# Designing a nanobody against a Pseudomonas short-chain dehydrogenase

Target, a short-chain dehydrogenase from Pseudomonas (possibly a single domain): MGDVIALEGCQVVQPCEPQMDELTHVLLLEVLTSLVQMRDQETDALRHANLASVTSSLGSIISRHEPQEGA

Starting nanobody, numbered sequentially along the chain: EVQLVESGGGLVQPGGSLRLSCAASGYISDDYAFGWYRQAPGKGREFVAAIYGSGSTLYADSVKGRFTISRDNSKNTVYLQMNSLRAEDTAVYYCAAFDWSDDFTIYWGQGTQVTVSS

Predicted structure:
């Protein structure tokens, strides 16, 4: 059994859900920002739709994994 | 719609400090995140710092320990305190607001120039 007390902000009997580390979060935000700019500048309907789909998927991942406060 | 106006840029010596401000117009809910990006001449736009509605913050490694992002919801303003400035921090600094709705809109300011030079 895992040690429930060993993980800050995580109180479960089973292994905690992974949290996104800060460097990975920064890199994904940079990718998201670039994708949004490309999407918003794209005039071809098919390419715009593809960019919108990728952007939405990445944005959803990032929004579910807000960084934890580091003390 | 959110509009962002940056201010506080300028010329400063290495080791100096500046405080950037970004005033947002319109309603800012707790769901919005704010960020600062920068773009040096001839380079792409680079992430600097972000602050979420919860108060959680995120920093690029290159500025960690030197820059502090904060927000004042009563004034709809986000700040970037920049200390121990270096020549490589020279860039146009842009404020961004992230709308986490289904379309993931990002609102940008027009930028404020920061120049670190002796």
């Amino acid at each position: 059994m895992g040690d429930v007390i060993a993980l800050e902000g995580c109180q479960v009997v089973q292994p905690c859900e992974p949290q996104m580390d800060e460097l990975t979060h920064v890199l994904l935000l940079e990718v998201l920002t670039s994708l949004v700019q490309m999407r918003d500048q794209e005039t071809d309907a098919l390419r715009h739709a593809n960019l919108a789909s990728v952007t939405s998927s990445l944005g959803s991942i990032i929004s579910r994994h807000e960084p934890q406060e580091g003390a | 719609e959110v509009q962002l106006v940056e201010s506080g840029g300028g010329l400063v010596q290495p080791g100096g400090s500046l405080r950037l401000s970004c005033a947002a117009s319109g309603y800012i809910s707790d769901d919005y995140a704010f960020g600062w990006y920068r773009q040096a001449p001839g380079k792409g736009r680079e992430f600097v710092a972000a602050i979420y509605g919860s108060g959680s913050t995120l920093y690029a490694d290159s500025v960690k320990g030197r820059f502090t992002i904060s927000r004042d919801n009563s004034k709809n303003t986000v700040y970037l305190q920049m200390n121990s400035l270096r020549a490589e921090d020279t860039a146009v600094y842009y404020c961004a607001a992230f709308d986490w709705s289904d379309d993931f809109t990002i609102y940008w300011g027009q930028g404020t120039q920061v120049t670190v030079s002796s």

Every structure and every verdict on binding here is computed rather than measured.

## Trial 1: D102H

The binder's Asp102, in CDR3, has no assignable contacts because the starting design cannot be placed reliably on the target. Is D102H predicted to compromise recognition of the target?

No, predicted recognition is essentially unaffected. The placement stays uncertain, and the starting design remains the baseline, the best design so far.

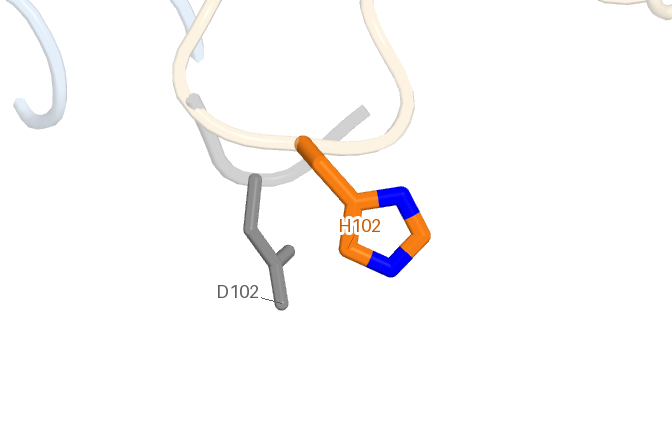
D102H, with no target residue near enough to draw; close-ups show old side chains in gray, new ones in orange and target residues in blue. Dashes in these pictures mark polar contacts in a single prediction; a bond that most other predictions lack is treated as absent in the text.

## Trial 2: Y52R and F104V

The binder's Tyr52 (CDR2) and Phe104 (CDR3) likewise have no known partners. Briefly, what do Y52R and F104V do to predicted binding?

They improve it, and both enter the baseline. A credible pose emerges. Arg52 forms a salt bridge with target Glu66, hydrogen-bonds to His25 and the backbone of Ser63 and His65, and rests against Ser63 and Pro67. Val104 nestles against target Leu32 and Val36, its backbone hydrogen-bonding to Arg39. Charge pairing and a hydrophobic fit probably both help, though this trial cannot separate them.

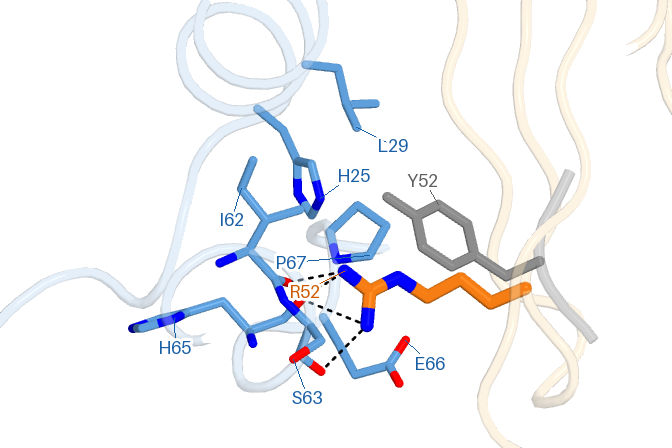
Y52R near target His25, Ser63, His65, Glu66 and Pro67.

## Trial 3: R52H and V104Y

The binder's Arg52 pairs with target Glu66, while Val104 lies against target Leu32 and Val36. How do R52H and V104Y change modelled binding?

They erode it severely, leaving no dependable pose. Histidine lacks arginine's reach and steady charge, and tyrosine may be too bulky. Either could be responsible.

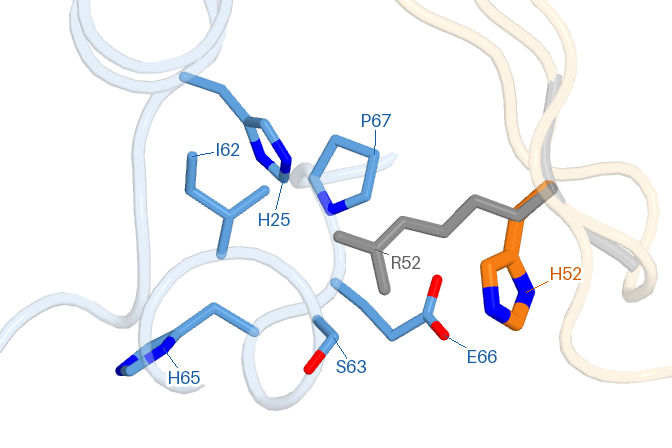
R52H laid onto the earlier design's pose, near target His25, Ser63 and Glu66.

## Trial 4: T57A and V104N

The binder's Thr57, in CDR2, only grazes target Pro67, while Val104 covers target Leu32 and Val36. Can I order T57A with V104N and expect to keep binding?

No, predicted binding drops, and the pose becomes uncertain. Polar asparagine seems a poor partner for that hydrophobic patch, although T57A may contribute.

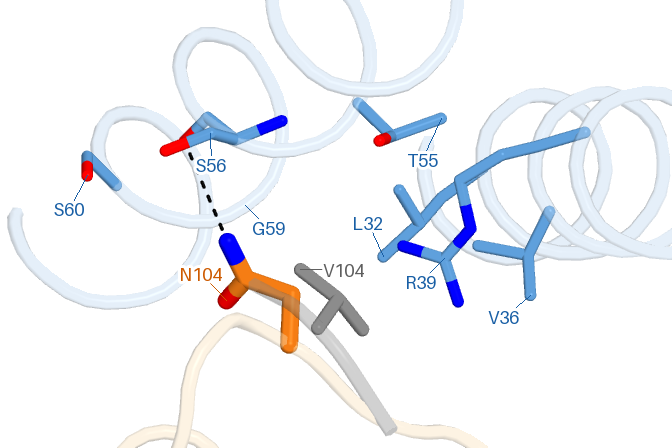
V104N near target Leu32, Val36 and Arg39.

## Trial 5: R52G

The binder's Arg52 reaches target His25, Glu66 and the nearby backbone. If R52G were made, would you predict a stronger or weaker binder?

Weaker, by prediction, with no reliable placement. This lone mutation shows that Arg52 matters, probably because its long, charged side chain anchors CDR2.

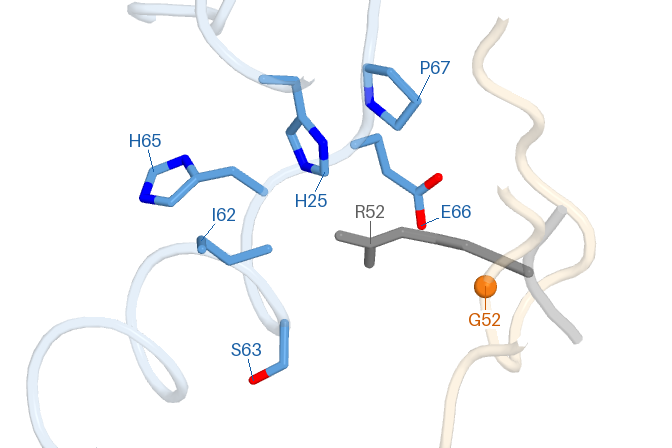
R52G near target His25, Ser63, His65 and Glu66.

## Trial 6: S56N and V104Q

The binder's Ser56, in CDR2, hydrogen-bonds to target Glu66 and leans on Pro67, while Val104 meets target Leu32 and Val36. Are S56N and V104Q expected to compromise recognition?

Yes, predicted recognition is badly compromised, and the pose is lost. Asparagine may not reproduce serine's hydrogen bond, and glutamine brings a polar group to a greasy surface. Their effects cannot be separated.

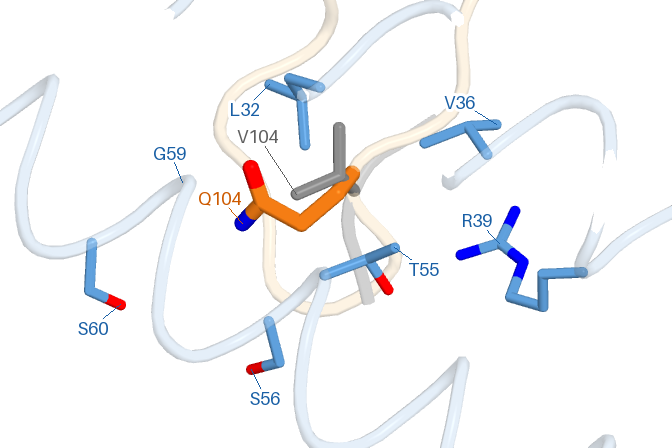
V104Q near target Leu32, Val36 and Arg39.

## Trial 7: V104L

The binder's Val104 fits against target Leu32 and Val36. Briefly, what does V104L do to computed binding?

It impairs it, and no convincing pose remains. Leucine is also hydrophobic, so the site apparently selects for shape too, preferring valine's compact, beta-branched form.

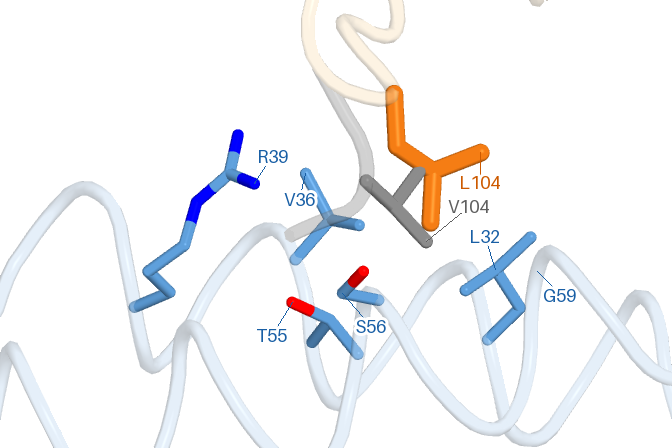
V104L near target Leu32, Val36 and Arg39.

## Trial 8: R52V and D103L

The binder's Arg52 forms the salt bridge to target Glu66, and Asp103, in CDR3, brushes target Arg39 and Ser56. How do R52V and D103L change predicted binding?

They erode it sharply, and the placement becomes unreliable. Valine can make none of arginine's side-chain hydrogen bonds, a likely cause, but the share of D103L is unknown.

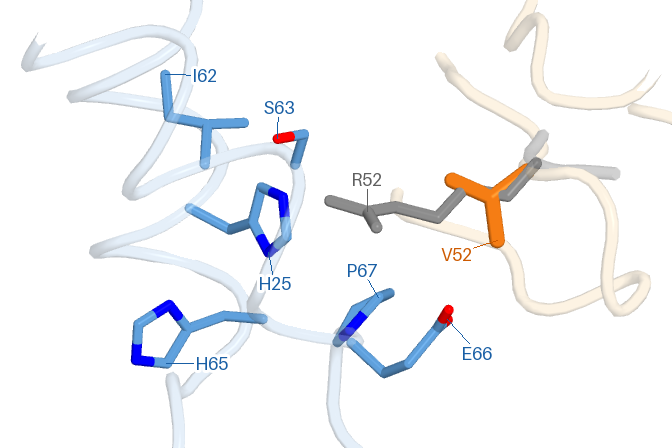
R52V laid onto the earlier design's pose, near target His25, Ser63 and Glu66.

## Trial 9: L58I

The binder's Leu58, in CDR2, sits against target Glu22, His25 and Pro67. Can I order L58I without expecting to lose binding?

Yes, predicted binding improves, and L58I joins the baseline. Ile58 touches the same residues, so the contacts do not explain the gain. Its branching may simply fit better.

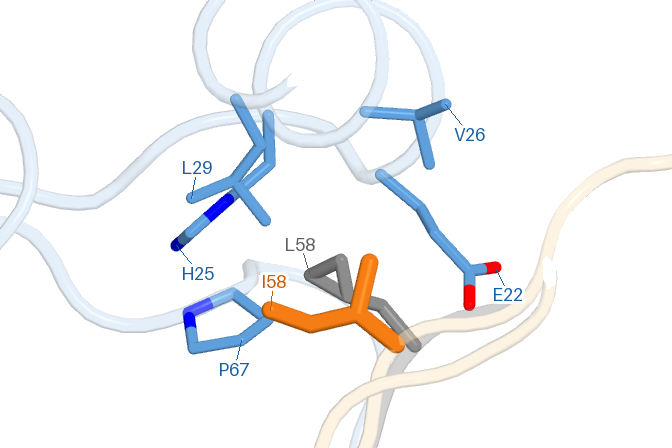
L58I near target Glu22, His25 and Pro67.

## Trial 10: S56T and V104N

The binder's Ser56 contacts target Glu66 and Pro67, and Val104 contacts target Leu32, Val36 and Arg39. With S56T and V104N, would you predict a stronger or weaker binder?

Much weaker, by prediction, with no trustworthy pose. V104N also featured in the loss in trial 4, making it a suspect. Threonine keeps a hydroxyl, but its extra methyl could interfere too.

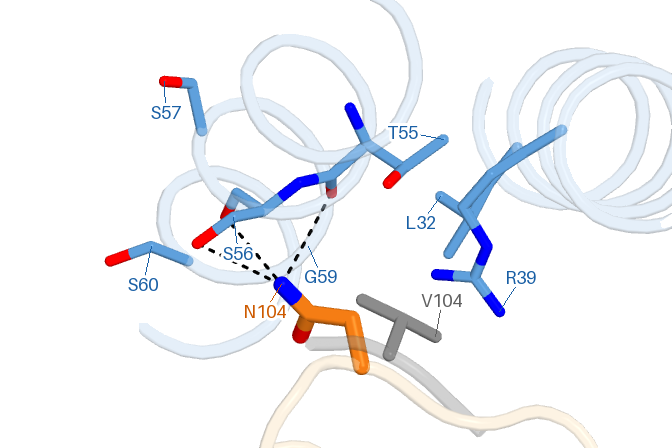
V104N near target Leu32, Arg39 and Thr55.

## Trial 11: S54N

The binder's Ser54, in CDR2, hydrogen-bonds to target Glu66. Is S54N predicted to compromise recognition?

Yes, modelled recognition is compromised. Asn54 merely skims target Glu66, Pro67 and Gln68, and the binder's Arg52 loses its hydrogen bond to target His25. Serine's short hydroxyl seems to hold the loop at the right distance.

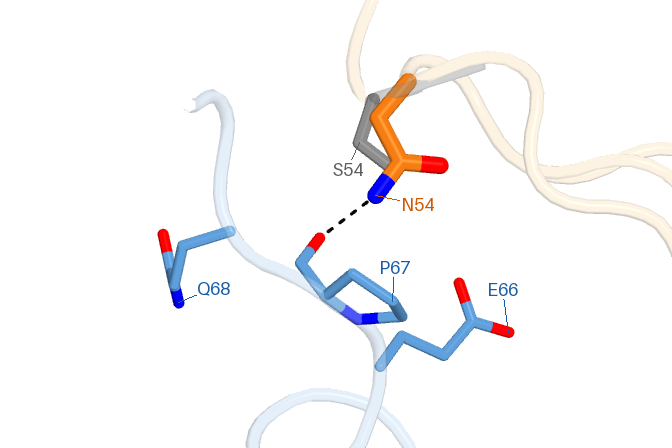
S54N near target Glu66, Pro67 and Gln68.

## Trial 12: S54G and V104D

The binder's Ser54 offers its hydroxyl to target Glu66, while Val104 rests on target Leu32 and Val36. Briefly, what do S54G and V104D do to predicted binding?

They impair it greatly, leaving the pose unresolved. Glycine removes the hydroxyl and aspartate puts a charge on a hydrophobic patch, so both are plausible causes.

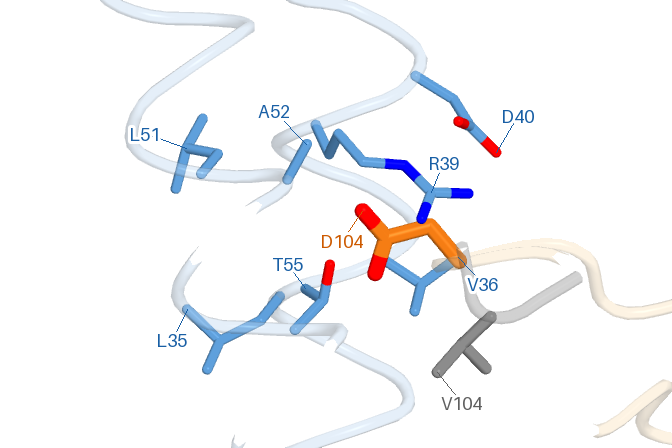
V104D laid onto the earlier design's pose, near target Leu35, Val36, Arg39 and Asp40.

## Trial 13: Y59N

The binder's Tyr59, in CDR2, hydrogen-bonds through its backbone to target Glu22. How does Y59N change computed binding?

It leaves it about as is, and the baseline keeps tyrosine. Asn59 makes the same backbone bond, which probably explains why the side chain matters little.

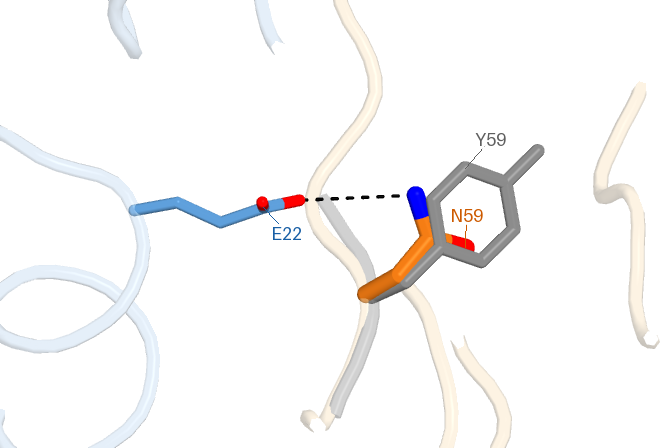
Y59N near target Glu22.

## Trial 14: F98S

The binder's Phe98, in CDR3, makes only glancing contact with target Leu29 and Thr33. Can I order F98S and expect binding to hold?

No, predicted binding drops steeply, and the nanobody can no longer be placed reliably. Such light contacts do not explain the loss. A hydrophobic side chain here may support the shape of CDR3.

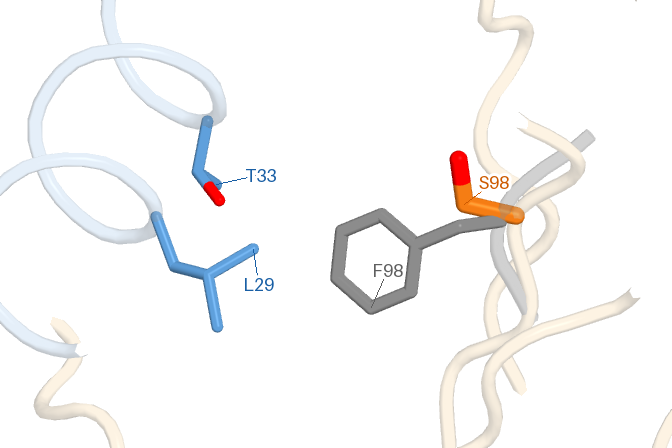
F98S laid onto the earlier design's pose, near target Leu29 and Thr33.

## Trial 15: I106M

The binder's Ile106, in CDR3, lies across target Thr33 and Val36. If I106M were made, would you predict a stronger or weaker binder?

Neither; predicted binding is comparable, and isoleucine stays. Met106 covers the same residues, suggesting some tolerance among hydrophobic side chains. The binder's Trp100 loses contact with target Gly59, and Asp102 loses a backbone hydrogen bond to target Ser56, at no evident net cost.

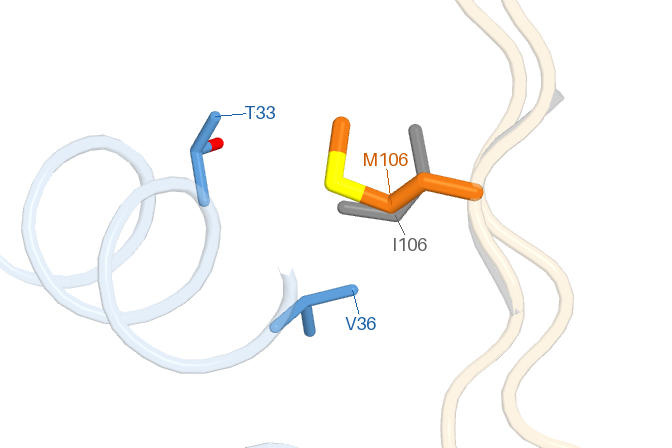
I106M near target Thr33 and Val36.

## Trial 16: S56Y and W100Q

The binder's Ser56 bonds to target Glu66, and Trp100, in CDR3, presses against target Leu32, Gly59, Ile62 and Ser63. Are S56Y and W100Q expected to compromise recognition?

Yes, predicted recognition suffers severely, and no firm pose is found. Tyrosine may crowd the space beside target Pro67, while glutamine gives up an aromatic face against a largely nonpolar surface. Neither is tested alone.

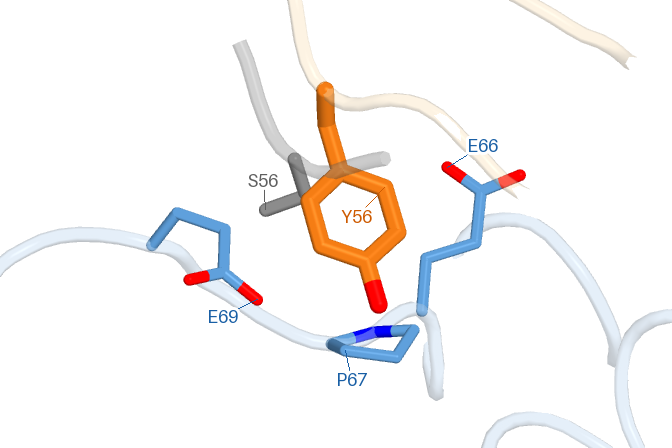
S56Y near target Glu66, Pro67 and Glu69.

## Trial 17: R52L and T57N

The binder's Arg52 engages target His25, Glu66, Pro67 and the backbone of Ile62, Ser63 and His65. Thr57 lightly touches target Glu22, Pro67 and Ala71. Briefly, what do R52L and T57N do to modelled binding?

They impair it heavily, and the pose is lost. Leucine cannot supply arginine's charge or hydrogen bonds, the likelier cause given trial 5, though T57N may add to it.

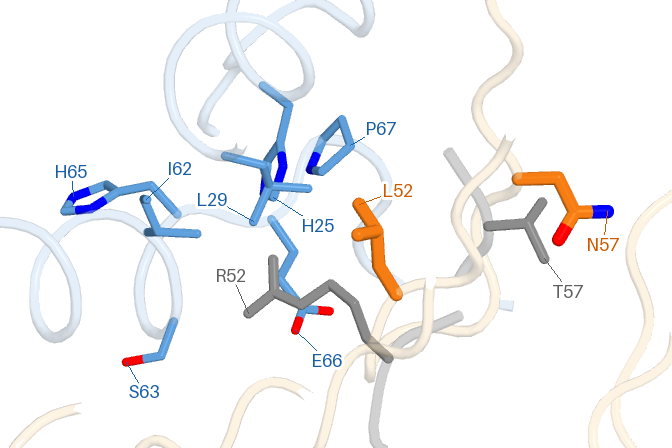
R52L and T57N, with target His25, Ser63, Glu66 and Pro67.

## Trial 18: F98I and W100F

The binder's Phe98 grazes target Leu29 and Thr33, while Trp100 covers target Leu32, Gly59, Ile62 and Ser63. How do F98I and W100F change predicted binding?

They boost it, and both enter the baseline. Ile98 skims target Leu29 and Leu32. Phe100 keeps tryptophan's partners and adds target Leu29, and the binder's Asp31, in CDR1, gains a hydrogen bond to target Ser63. Smaller hydrophobic side chains may seat the loop more snugly, but the credit belongs to the pair.

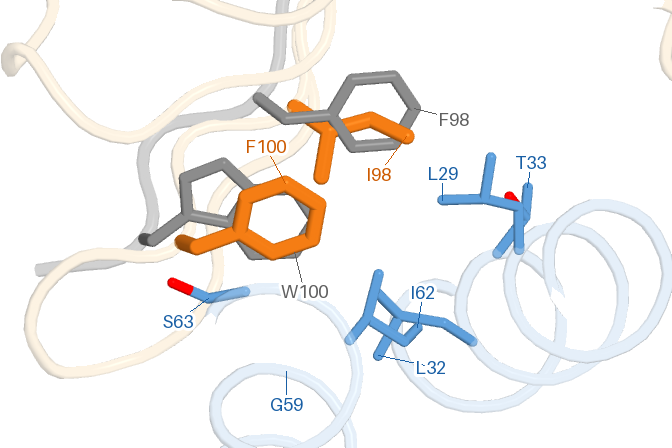
W100F and F98I near target Leu29, Leu32, Gly59, Ile62 and Ser63.

## Trial 19: T57R

The binder's Thr57 sits at the fringe of target Glu22 and Pro67. Can I order T57R without expecting to lose binding?

Yes, predicted binding improves, and T57R is kept. Arg57 only brushes target Glu22, and the binder's Arg52 loses its hydrogen bond to the backbone of target His65, so the contacts do not explain the gain. Longer-range attraction to the acidic target surface is one possibility.

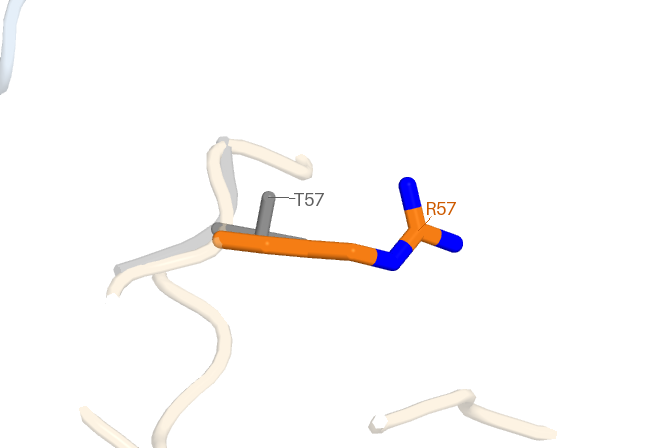
T57R, with no target residue near enough to draw.

## The resulting design

The best design carries Y52R, T57R, L58I, F98I, W100F and F104V. It is predicted to bind far better than the start, with moderate confidence in the modelled interface.

Its sequence: EVQLVESGGGLVQPGGSLRLSCAASGYISDDYAFGWYRQAPGKGREFVAAIRGSGSRIYADSVKGRFTISRDNSKNTVYLQMNSLRAEDTAVYYCAAIDFSDDVTIYWGQGTQVTVSS

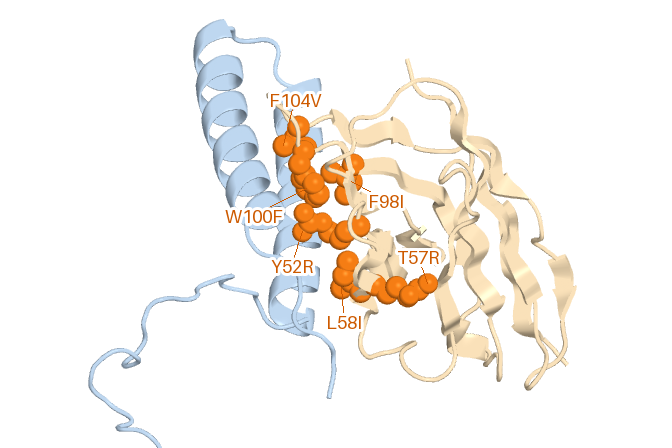
The whole final complex, with the target in pale blue, the binder in pale orange and side chains that differ from the start as orange spheres.

## What this target wants from a binder

The predictions favor a polar CDR2 grip around target Glu66: long, positive Arg52 for the salt bridge and hydrogen bonds, with small hydroxyl-bearing Ser54 and Ser56 alongside. They also favor branched Ile58 against target Glu22, His25 and Pro67, and arginine at binder position 57.

In CDR3 they favor well-fitted hydrophobic side chains against the target's helices: compact Val104 on Leu32 and Val36, aromatic Phe100 between Leu29 and Ile62, and a nonpolar residue at 98. Binder position 106 accepts isoleucine or methionine, and 59 works through its backbone.

The framework also contributes in the model, though it is never varied. Tyr37 and Trp108 meet target Thr33, Phe47 covers target Val26, Leu29 and Glu30, and Lys64 pairs with target Glu22.

The predictions argue against replacing the binder's Arg52 or Ser54, putting serine at 98, or making 104 larger or polar. Changes at 56 and a polar residue at 100 also look risky, although they are tested only alongside other mutations.